Designing a minibinder against a YhcH/YjgK/YiaL family protein

The target was a YhcH/YjgK/YiaL family protein from Selenomonadales.

Target sequence: MIFGHISTWKQDAALLPQALVKGLTYLAKTEIASLPVGKHEIEGKDIYVSVNEYETEPRSARRAEAHAEYLDIQFMISGQEQIAYSILSPANKVLADELADNDVIFYKNVERETELIMTEGTYAIFFPWDVHRPNCVLDQPCKVKKAVVKIKMSLLNQ

Starting binder sequence: QLPRLYDFKSEADLIAYKDQIQRDIDALRHAKGISPEEKQKRYVYLMRKYGSVVFYLLFLQKQKQQ

The two are predicted to dock like this:
């Protein structure tokens, strides 16, 4: 997991593979706040962004999840949320395995989570070994606009 | 048992190893007669190794660009 801010994204990008640089460049250069809700292709199905709007919920109502085929760059356009994070563990108990159909697996009773405070311009990069519980309320329920850049893991070592 | 990363002699062999780990993950997904708990243990082992290969490759690739 990599936690950063778009104002200093080039420092992180210097250490990252070109596919991730491409994703961060898109977030830094595009008027993301003006994109409609939905999916937007950056590089076909290999790199795309989902723009979502929602209200944050209590952490107890949110599921912990991970992906296998794609990594996430979760970028806060407006509002604030908490994302609870933990490293993928052999002790994680599967709530629902949707990897084949939706590239997502949900876990229950995830322990020792680290809370990431996501405010405007913050990003977090979640790899397949990063379990994350997004959309959690920070202080009060809050309207959020968030971009999630999806990058196919096979691109990282091209 | 999976080979150790420093035993590989080339970037191409490491990429092939990464691809083999991905195939092993896919095979595990379709495996029958494995408890959910055992499947999760094997999945995490393979996924952590996959991540190690990805970052080791990135380290080697960055060194070549200097």
């Amino acid at each position: 997991m990599i936690f950063g801010h778009i104002s200093t994204w080039k420092q992180d990008a210097a250490l990252l593979p070109q596919a991730l640089v491409k994703g961060l460049t898109y977030l830094a250069k595009t008027e993301i706040a003006s994109l409609p809700v939905g999916k937007h292709e950056i590089e076909g199905k290999d790199i795309y962004v989902s723009v979502n709007e929602y209200e944050t919920e209590p952490r107890s109502a949110r599921r912990a999840e991970a992906h296998a085929e794609y990594l996430d760059i979760q970028f806060m356009i407006s509002g604030q949320e908490q994302i609870a994070y933990s490293i993928l563990s052999p002790a994680n108990k599967v709530l629902a395995d949707e990897l084949a159909d939706n590239d997502v697996i949900f876990y229950k009773n995830v322990e020792r989570e680290t809370e990431l405070i996501m405010t405007e311009g913050t990003y977090a990069i979640f790899f397949p070994w990063d379990v994350h519980r997004p959309n959690c309320v920070l202080d009060q329920p809050c309207k959020v606009k968030k971009a999630v850049v999806k990058i196919k893991m096979s691109l990282l070592n091209q | 048992q999976l080979p150790r990363l420093y035993d590989f002699k080339s970037e191409a062999d490491l990429i092939a190893y990464k691809d083999q780990i991905q195939r092993d993950i896919d095979a595990l997904r379709h495996a029958k007669g494995i408890s959910p708990e055992e499947k999760q243990k094997r999945y995490v082992y393979l996924m952590r190794k996959y991540g190690s290969v990805v970052f080791y490759l990135l380290f080697l690739q960055k060194q070549k660009q200097q």

All structures and binding effects described here were predicted by computation, not measured.

With binder glutamine 61 changed to arginine, the predicted affinity held steady. Gln61, on the second helix, hydrogen-bonded to the backbone of target Asn157. Arg61 kept that bond and also lay against the residue, to no evident benefit. The parent sequence, meaning the best design so far, was retained.

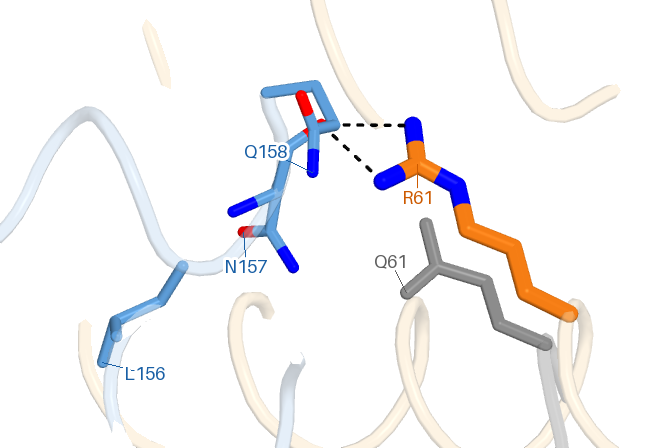
Glutamine 61 to arginine near target Leu156, Asn157 and Gln158, with the old side chain gray, the new one orange and target residues blue. Throughout, dashed lines are the polar contacts of just the one model drawn; the discussion ignores those that don't recur across predictions.

In comparison to the parent sequence, a binder carrying tyrosine 50 to phenylalanine, glycine 51 to leucine and glutamine 61 to histidine showed a large loss of predicted affinity. In the parent, Tyr50 had grazed target Met153 and Ser154, and Gly51 had grazed target Trp129. The variant could not be placed reliably on the target, so no contacts were available to explain the loss, and it was discarded.

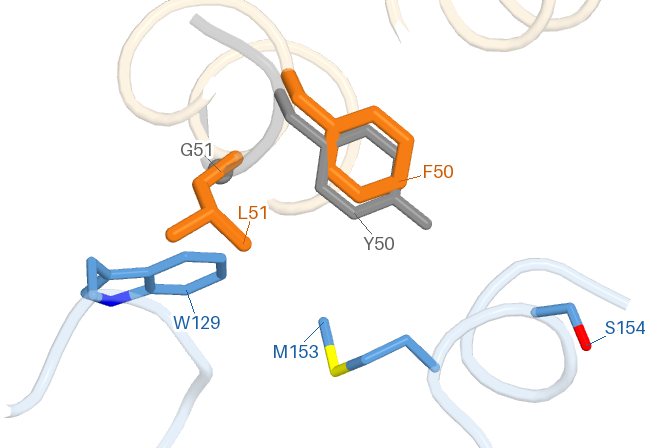
Tyrosine 50 to phenylalanine and glycine 51 to leucine, overlaid on the parent's pose near target Trp129, Met153 and Ser154.

By the model's reckoning, the glutamine 40 to tyrosine variant was as good a binder as the parent sequence. Gln40, on the second helix, hydrogen-bonded to the target's Ser89 backbone and Tyr107, and rested against Pro90 and Asn92. Tyr40 preserved these interactions, added a bond to Asn92 and reached target Val94 and Ile105. Binder Tyr43 lost touch with target Leu88, however, and binder Lys18 lost its bond to target Asn157, perhaps offsetting the gains. Gln40 stayed.

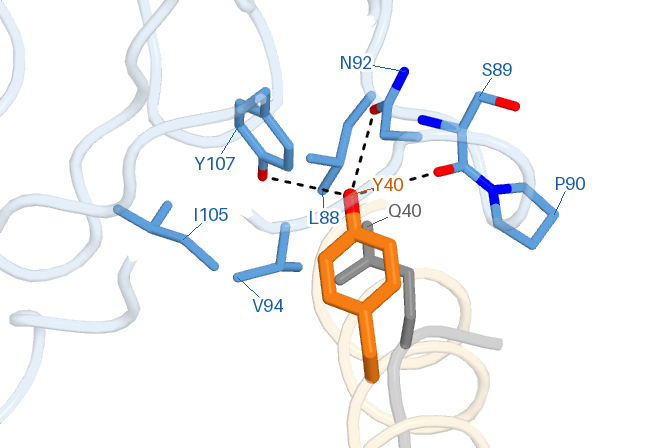
Glutamine 40 to tyrosine among target Ser89, Pro90, Asn92, Val94, Ile105 and Tyr107.

With glutamine 40 to alanine, methionine 47 to glutamine and leucine 57 to tyrosine in place, the binder was predicted to underperform the parent sequence by a wide margin. Ala40 could not make glutamine's hydrogen bonds. Met47 had nestled against target Leu88, Pro128 and Trp129, whereas polar Gln47 kept only Leu88. Tyr57 bonded to the backbone of target Asn157, but binder Val54 and Gln61 lost their bonds to that residue. Weaker nonpolar packing may have contributed, though the effects could not be separated. None of the changes was kept.

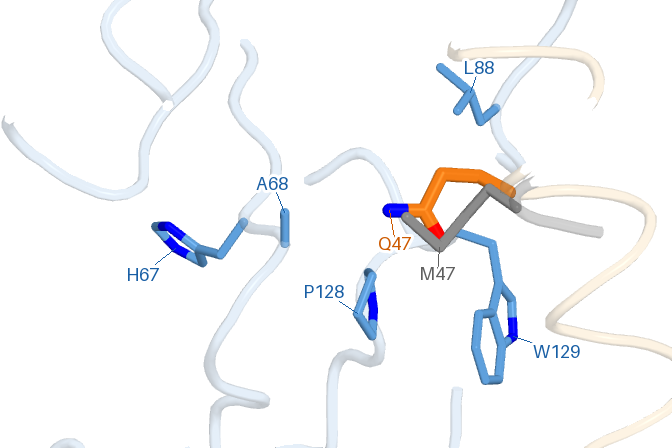
Methionine 47 to glutamine beside target Leu88, Pro128 and Trp129.

Changing isoleucine 15 to glutamine left the computed affinity about level. Ile15, on the first helix, had no consistent contact with the target, while Gln15 hydrogen-bonded to the backbone of target Asn157. A new bond may do little more than replace one to water, and the change was not adopted.

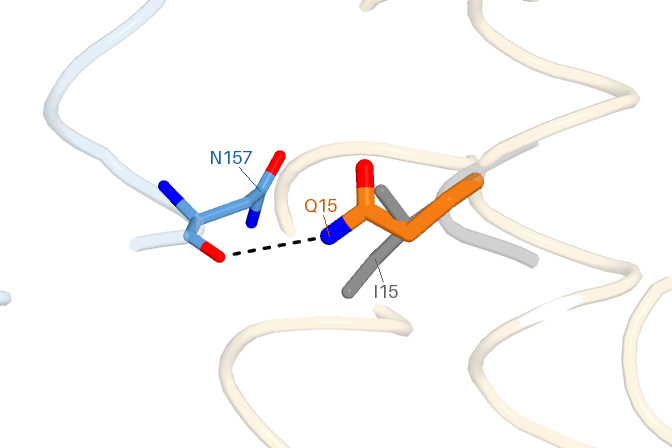
Isoleucine 15 to glutamine near target Asn157.

Relative to the parent sequence, the binder carrying glutamine 40 to histidine showed essentially no change in predicted affinity. His40 kept the bond to the target's Ser89 backbone and added contact with Val94, but touched Tyr107 without hydrogen-bonding to it. That bond therefore seemed dispensable. The parent again stood.

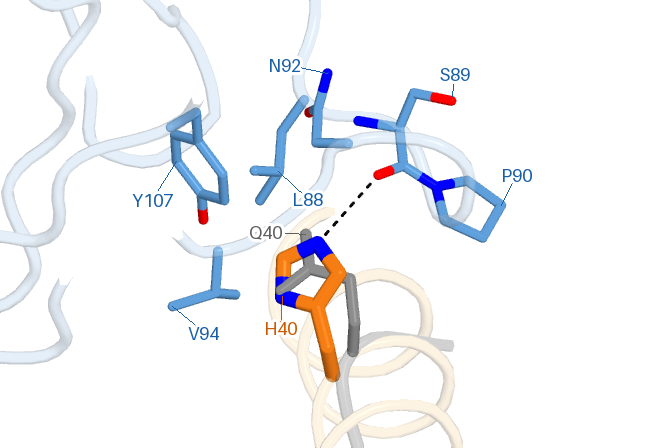
Glutamine 40 to histidine beside target Ser89, Pro90, Val94 and Tyr107.

The variant combining glutamine 40 to leucine, lysine 41 to tryptophan and lysine 62 to phenylalanine was modelled as a far weaker binder than the parent sequence. Leu40 retained only the contact with target Asn92, and Trp41 lay on target Pro90 as lysine had. Phe62 gave up lysine's bonds to the backbone of target Ala14 and Leu16, merely brushing Ala14. The whole binder shifted, and its Lys18 and Gln61 lost their bonds to target Asn157. The variant was rejected, with no single change identifiable as the cause.

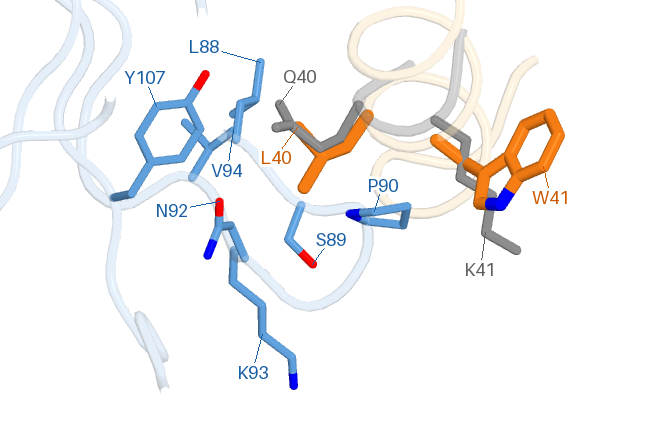
Glutamine 40 to leucine and lysine 41 to tryptophan near target Ser89, Pro90, Asn92 and Tyr107.

With arginine 29 changed to isoleucine, the binder was predicted to outbind the parent sequence. Arg29, on the first helix, had leaned against target Leu99. Ile29 contacted both Leu99 and Ala100, and neighboring binder His30 also reached Ala100. This nonpolar patch probably suited a hydrocarbon side chain better than a charged one, which is costly to shield from water. The Ile29 variant became the parent sequence.

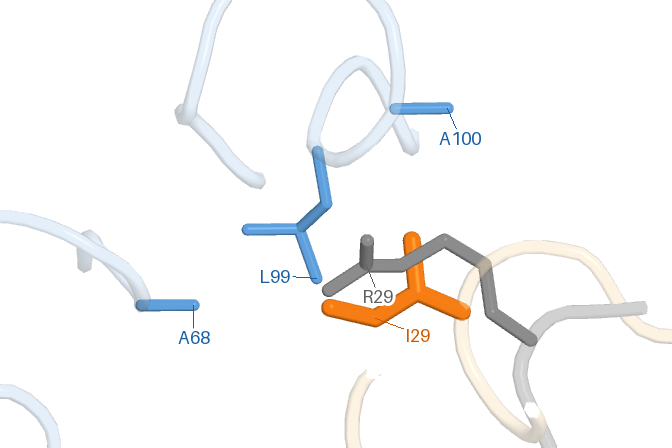
Arginine 29 to isoleucine beside target Ala68, Leu99 and Ala100.

With lysine 41 to serine, tyrosine 50 to phenylalanine and glycine 51 to methionine introduced, the predicted affinity held steady. Ser41, like lysine in this parent, only skimmed target Pro90. Phe50 sat more loosely against target Met153 than tyrosine had, while Met51 made firmer contact with target Trp129 than glycine. Binder Arg48 lost its bond to the backbone of target Leu88. The changes were not kept, but they showed that neither Phe50 nor a large residue at position 51 was necessarily harmful.

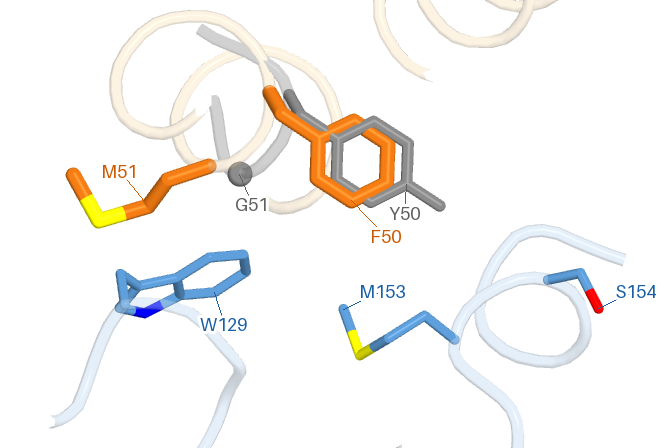
Tyrosine 50 to phenylalanine and glycine 51 to methionine near target Trp129, Met153 and Ser154.

Compared with the parent sequence, a binder carrying lysine 39 to arginine, tyrosine 50 to isoleucine and leucine 57 to phenylalanine showed a loss of predicted affinity. Lys39 had formed a salt bridge with target Asp97, which Arg39 hardly reached. Ile50 lost tyrosine's contact with target Met153, while Phe57 stayed against target Asn157. Binder Met47 also parted from target Trp129, so looser packing around that ring was one possible cause. The variant was dropped.

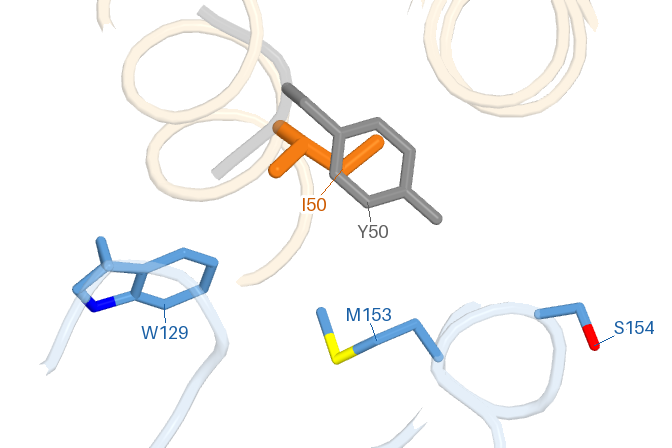
Tyrosine 50 to isoleucine near target Trp129, Met153 and Ser154.

On the Ile29 parent, the glutamine 40 to histidine variant was computed to be as good a binder as that parent. This time His40 lay against target Val94 and Tyr107 with none of glutamine's hydrogen bonds, and the salt bridge from binder Lys39 to target Asp97 disappeared. These polar links apparently mattered less than their presence suggested. Gln40 was retained.

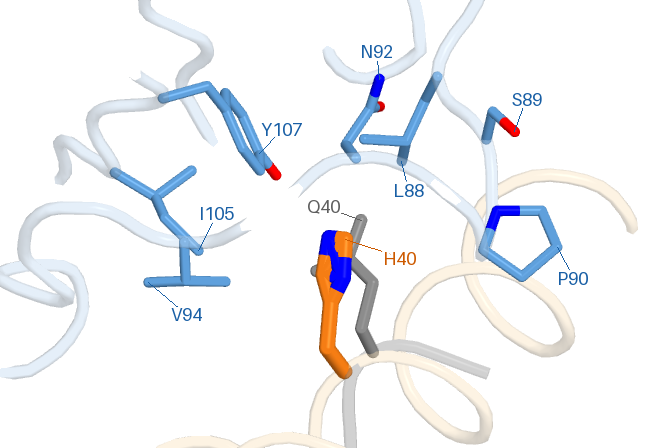
Glutamine 40 to histidine in the Ile29 binder, near target Ser89, Val94 and Tyr107.

With glutamine 61 changed to asparagine, the binder appeared in the model to match the parent sequence. The shorter amide made no lasting contact with the target, so the bond from Gln61 to the backbone of target Asn157 seemed to contribute little. The parent was unchanged.

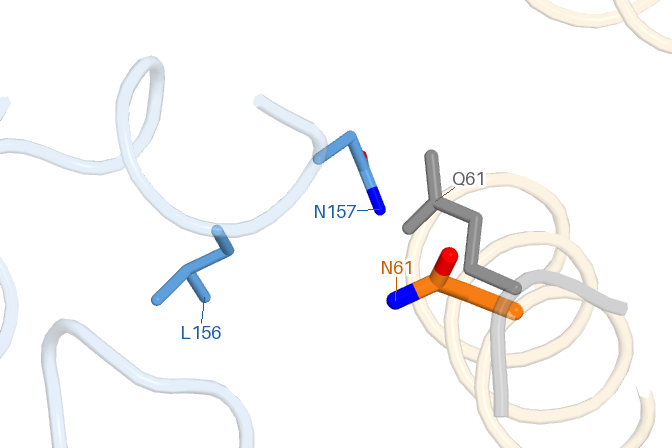
Glutamine 61 to asparagine near target Leu156 and Asn157.

After isoleucine 29 was changed to methionine, the expected affinity stayed about the same. Met29 touched target Leu99 but not Ala100. This suggested that the earlier gain owed more to replacing arginine with a nonpolar residue than to reaching Ala100. Ile29 was carried forward.

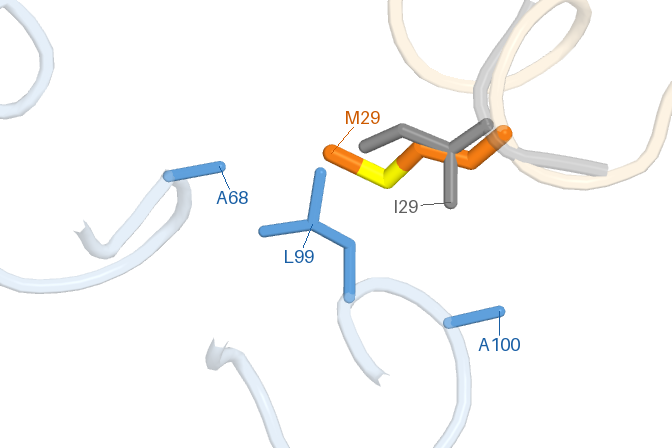
Isoleucine 29 to methionine beside target Leu99 and Ala100.

Against the parent sequence, the binder carrying lysine 39 to histidine showed no real change in predicted affinity. His39 gave up the salt bridge and made only glancing contact with target Asp97. Surface ion pairs often yield little because water already solvates both charges, which may have applied here. Lys39 remained.

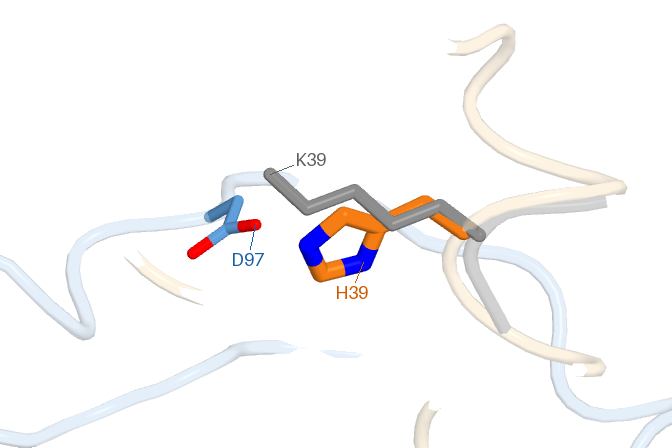
Lysine 39 to histidine near target Asp97.

By the model's estimate, the variant with methionine 47 to tyrosine, phenylalanine 55 to lysine and leucine 57 to asparagine was a much weaker binder than the parent sequence. Tyr47 preserved methionine's contacts with target Ala68, Leu88, Pro128 and Trp129. In contrast, Lys55 abandoned target Phe127 and Trp129, against which Phe55 had rested, and Asn57 no longer met target Asn157. Removing a ring from this aromatic patch was a plausible cause, although that change was not tested alone. The variant was set aside.

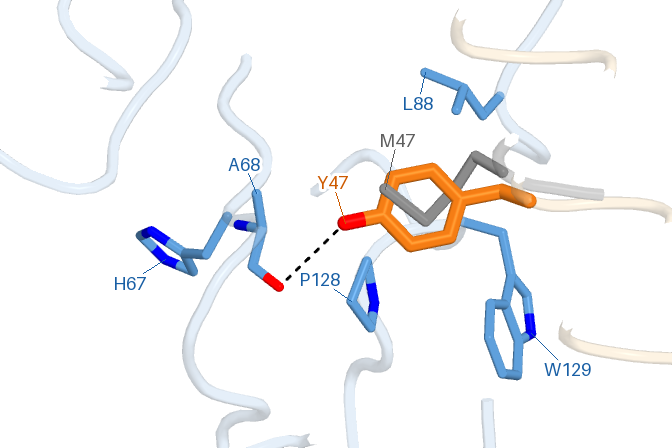
Methionine 47 to tyrosine among target Ala68, Leu88, Pro128 and Trp129.

With isoleucine 15 to histidine, glutamine 22 to lysine and lysine 62 to phenylalanine in place, the binder was predicted to outbind the parent sequence. Positions 15 and 22, on the first helix, had lacked stable target contacts. Now His15 rested against target Asn157, and Lys22 formed a salt bridge with target Glu69, although binder Asp26 also came near that like charge. Phe62 exchanged lysine's bond to the backbone of target Leu16 for nonpolar contact with target Leu15. Phe62 had also appeared in a much poorer variant, and no change here could be credited individually. All three entered the parent sequence.

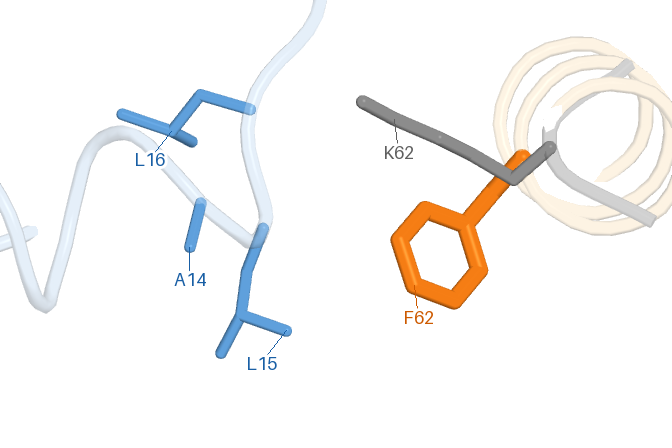
Lysine 62 to phenylalanine beside target Ala14, Leu15 and Leu16.

With glutamine 61 changed to serine, the predicted affinity held steady. Ser61 lost both the hydrogen bond and the packing contact with target Asn157, again implying that these were expendable. Gln61 was kept.

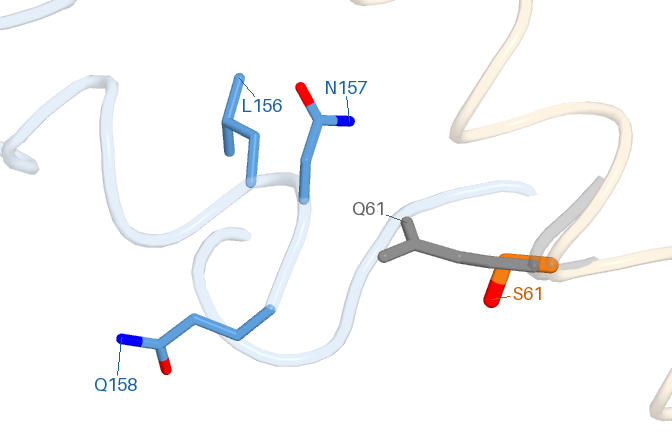
Glutamine 61 to serine near target Leu156, Asn157 and Gln158.

The best design thus carried His15, Lys22, Ile29 and Phe62. It had a confidently modelled interface and was predicted to bind far better than the starting binder.

Final binder sequence: QLPRLYDFKSEADLHAYKDQIKRDIDALIHAKGISPEEKQKRYVYLMRKYGSVVFYLLFLQFQKQQ

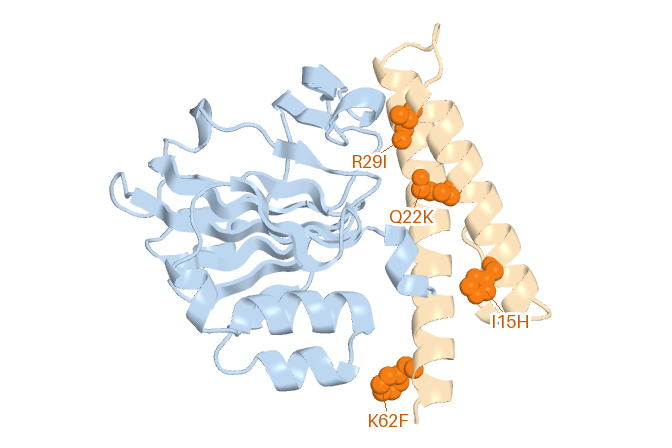
The final complex, with the target pale blue, the binder pale orange and side chains that differ from the start as orange spheres.

Overall, the predictions favored nonpolar coverage of the target's hydrophobic patches. The binder's second helix carried most of the interface, with Tyr43, Val44 and Met47 around target Leu88, Met47 and Phe55 at target Trp129, and Leu57 and Leu58 near target Asn157 and Leu156. The clearest single preference lay on the first helix, where position 29 favored isoleucine or methionine over arginine against target Leu99. His15, Lys22 and Phe62 were favored as a set, facing target Asn157, Glu69 and Leu15, respectively.

Binder position 40 accepted glutamine, histidine or tyrosine, all able to combine polar and packing contacts, and positions 39 and 61 tolerated the loss of their polar links. The predictions argued for caution with alanine or leucine at 40, glutamine at 47, isoleucine at 50, lysine at 55 and replacements for Leu57, although these were seen only in combinations. Extra hydrogen bonds alone brought no predicted gain.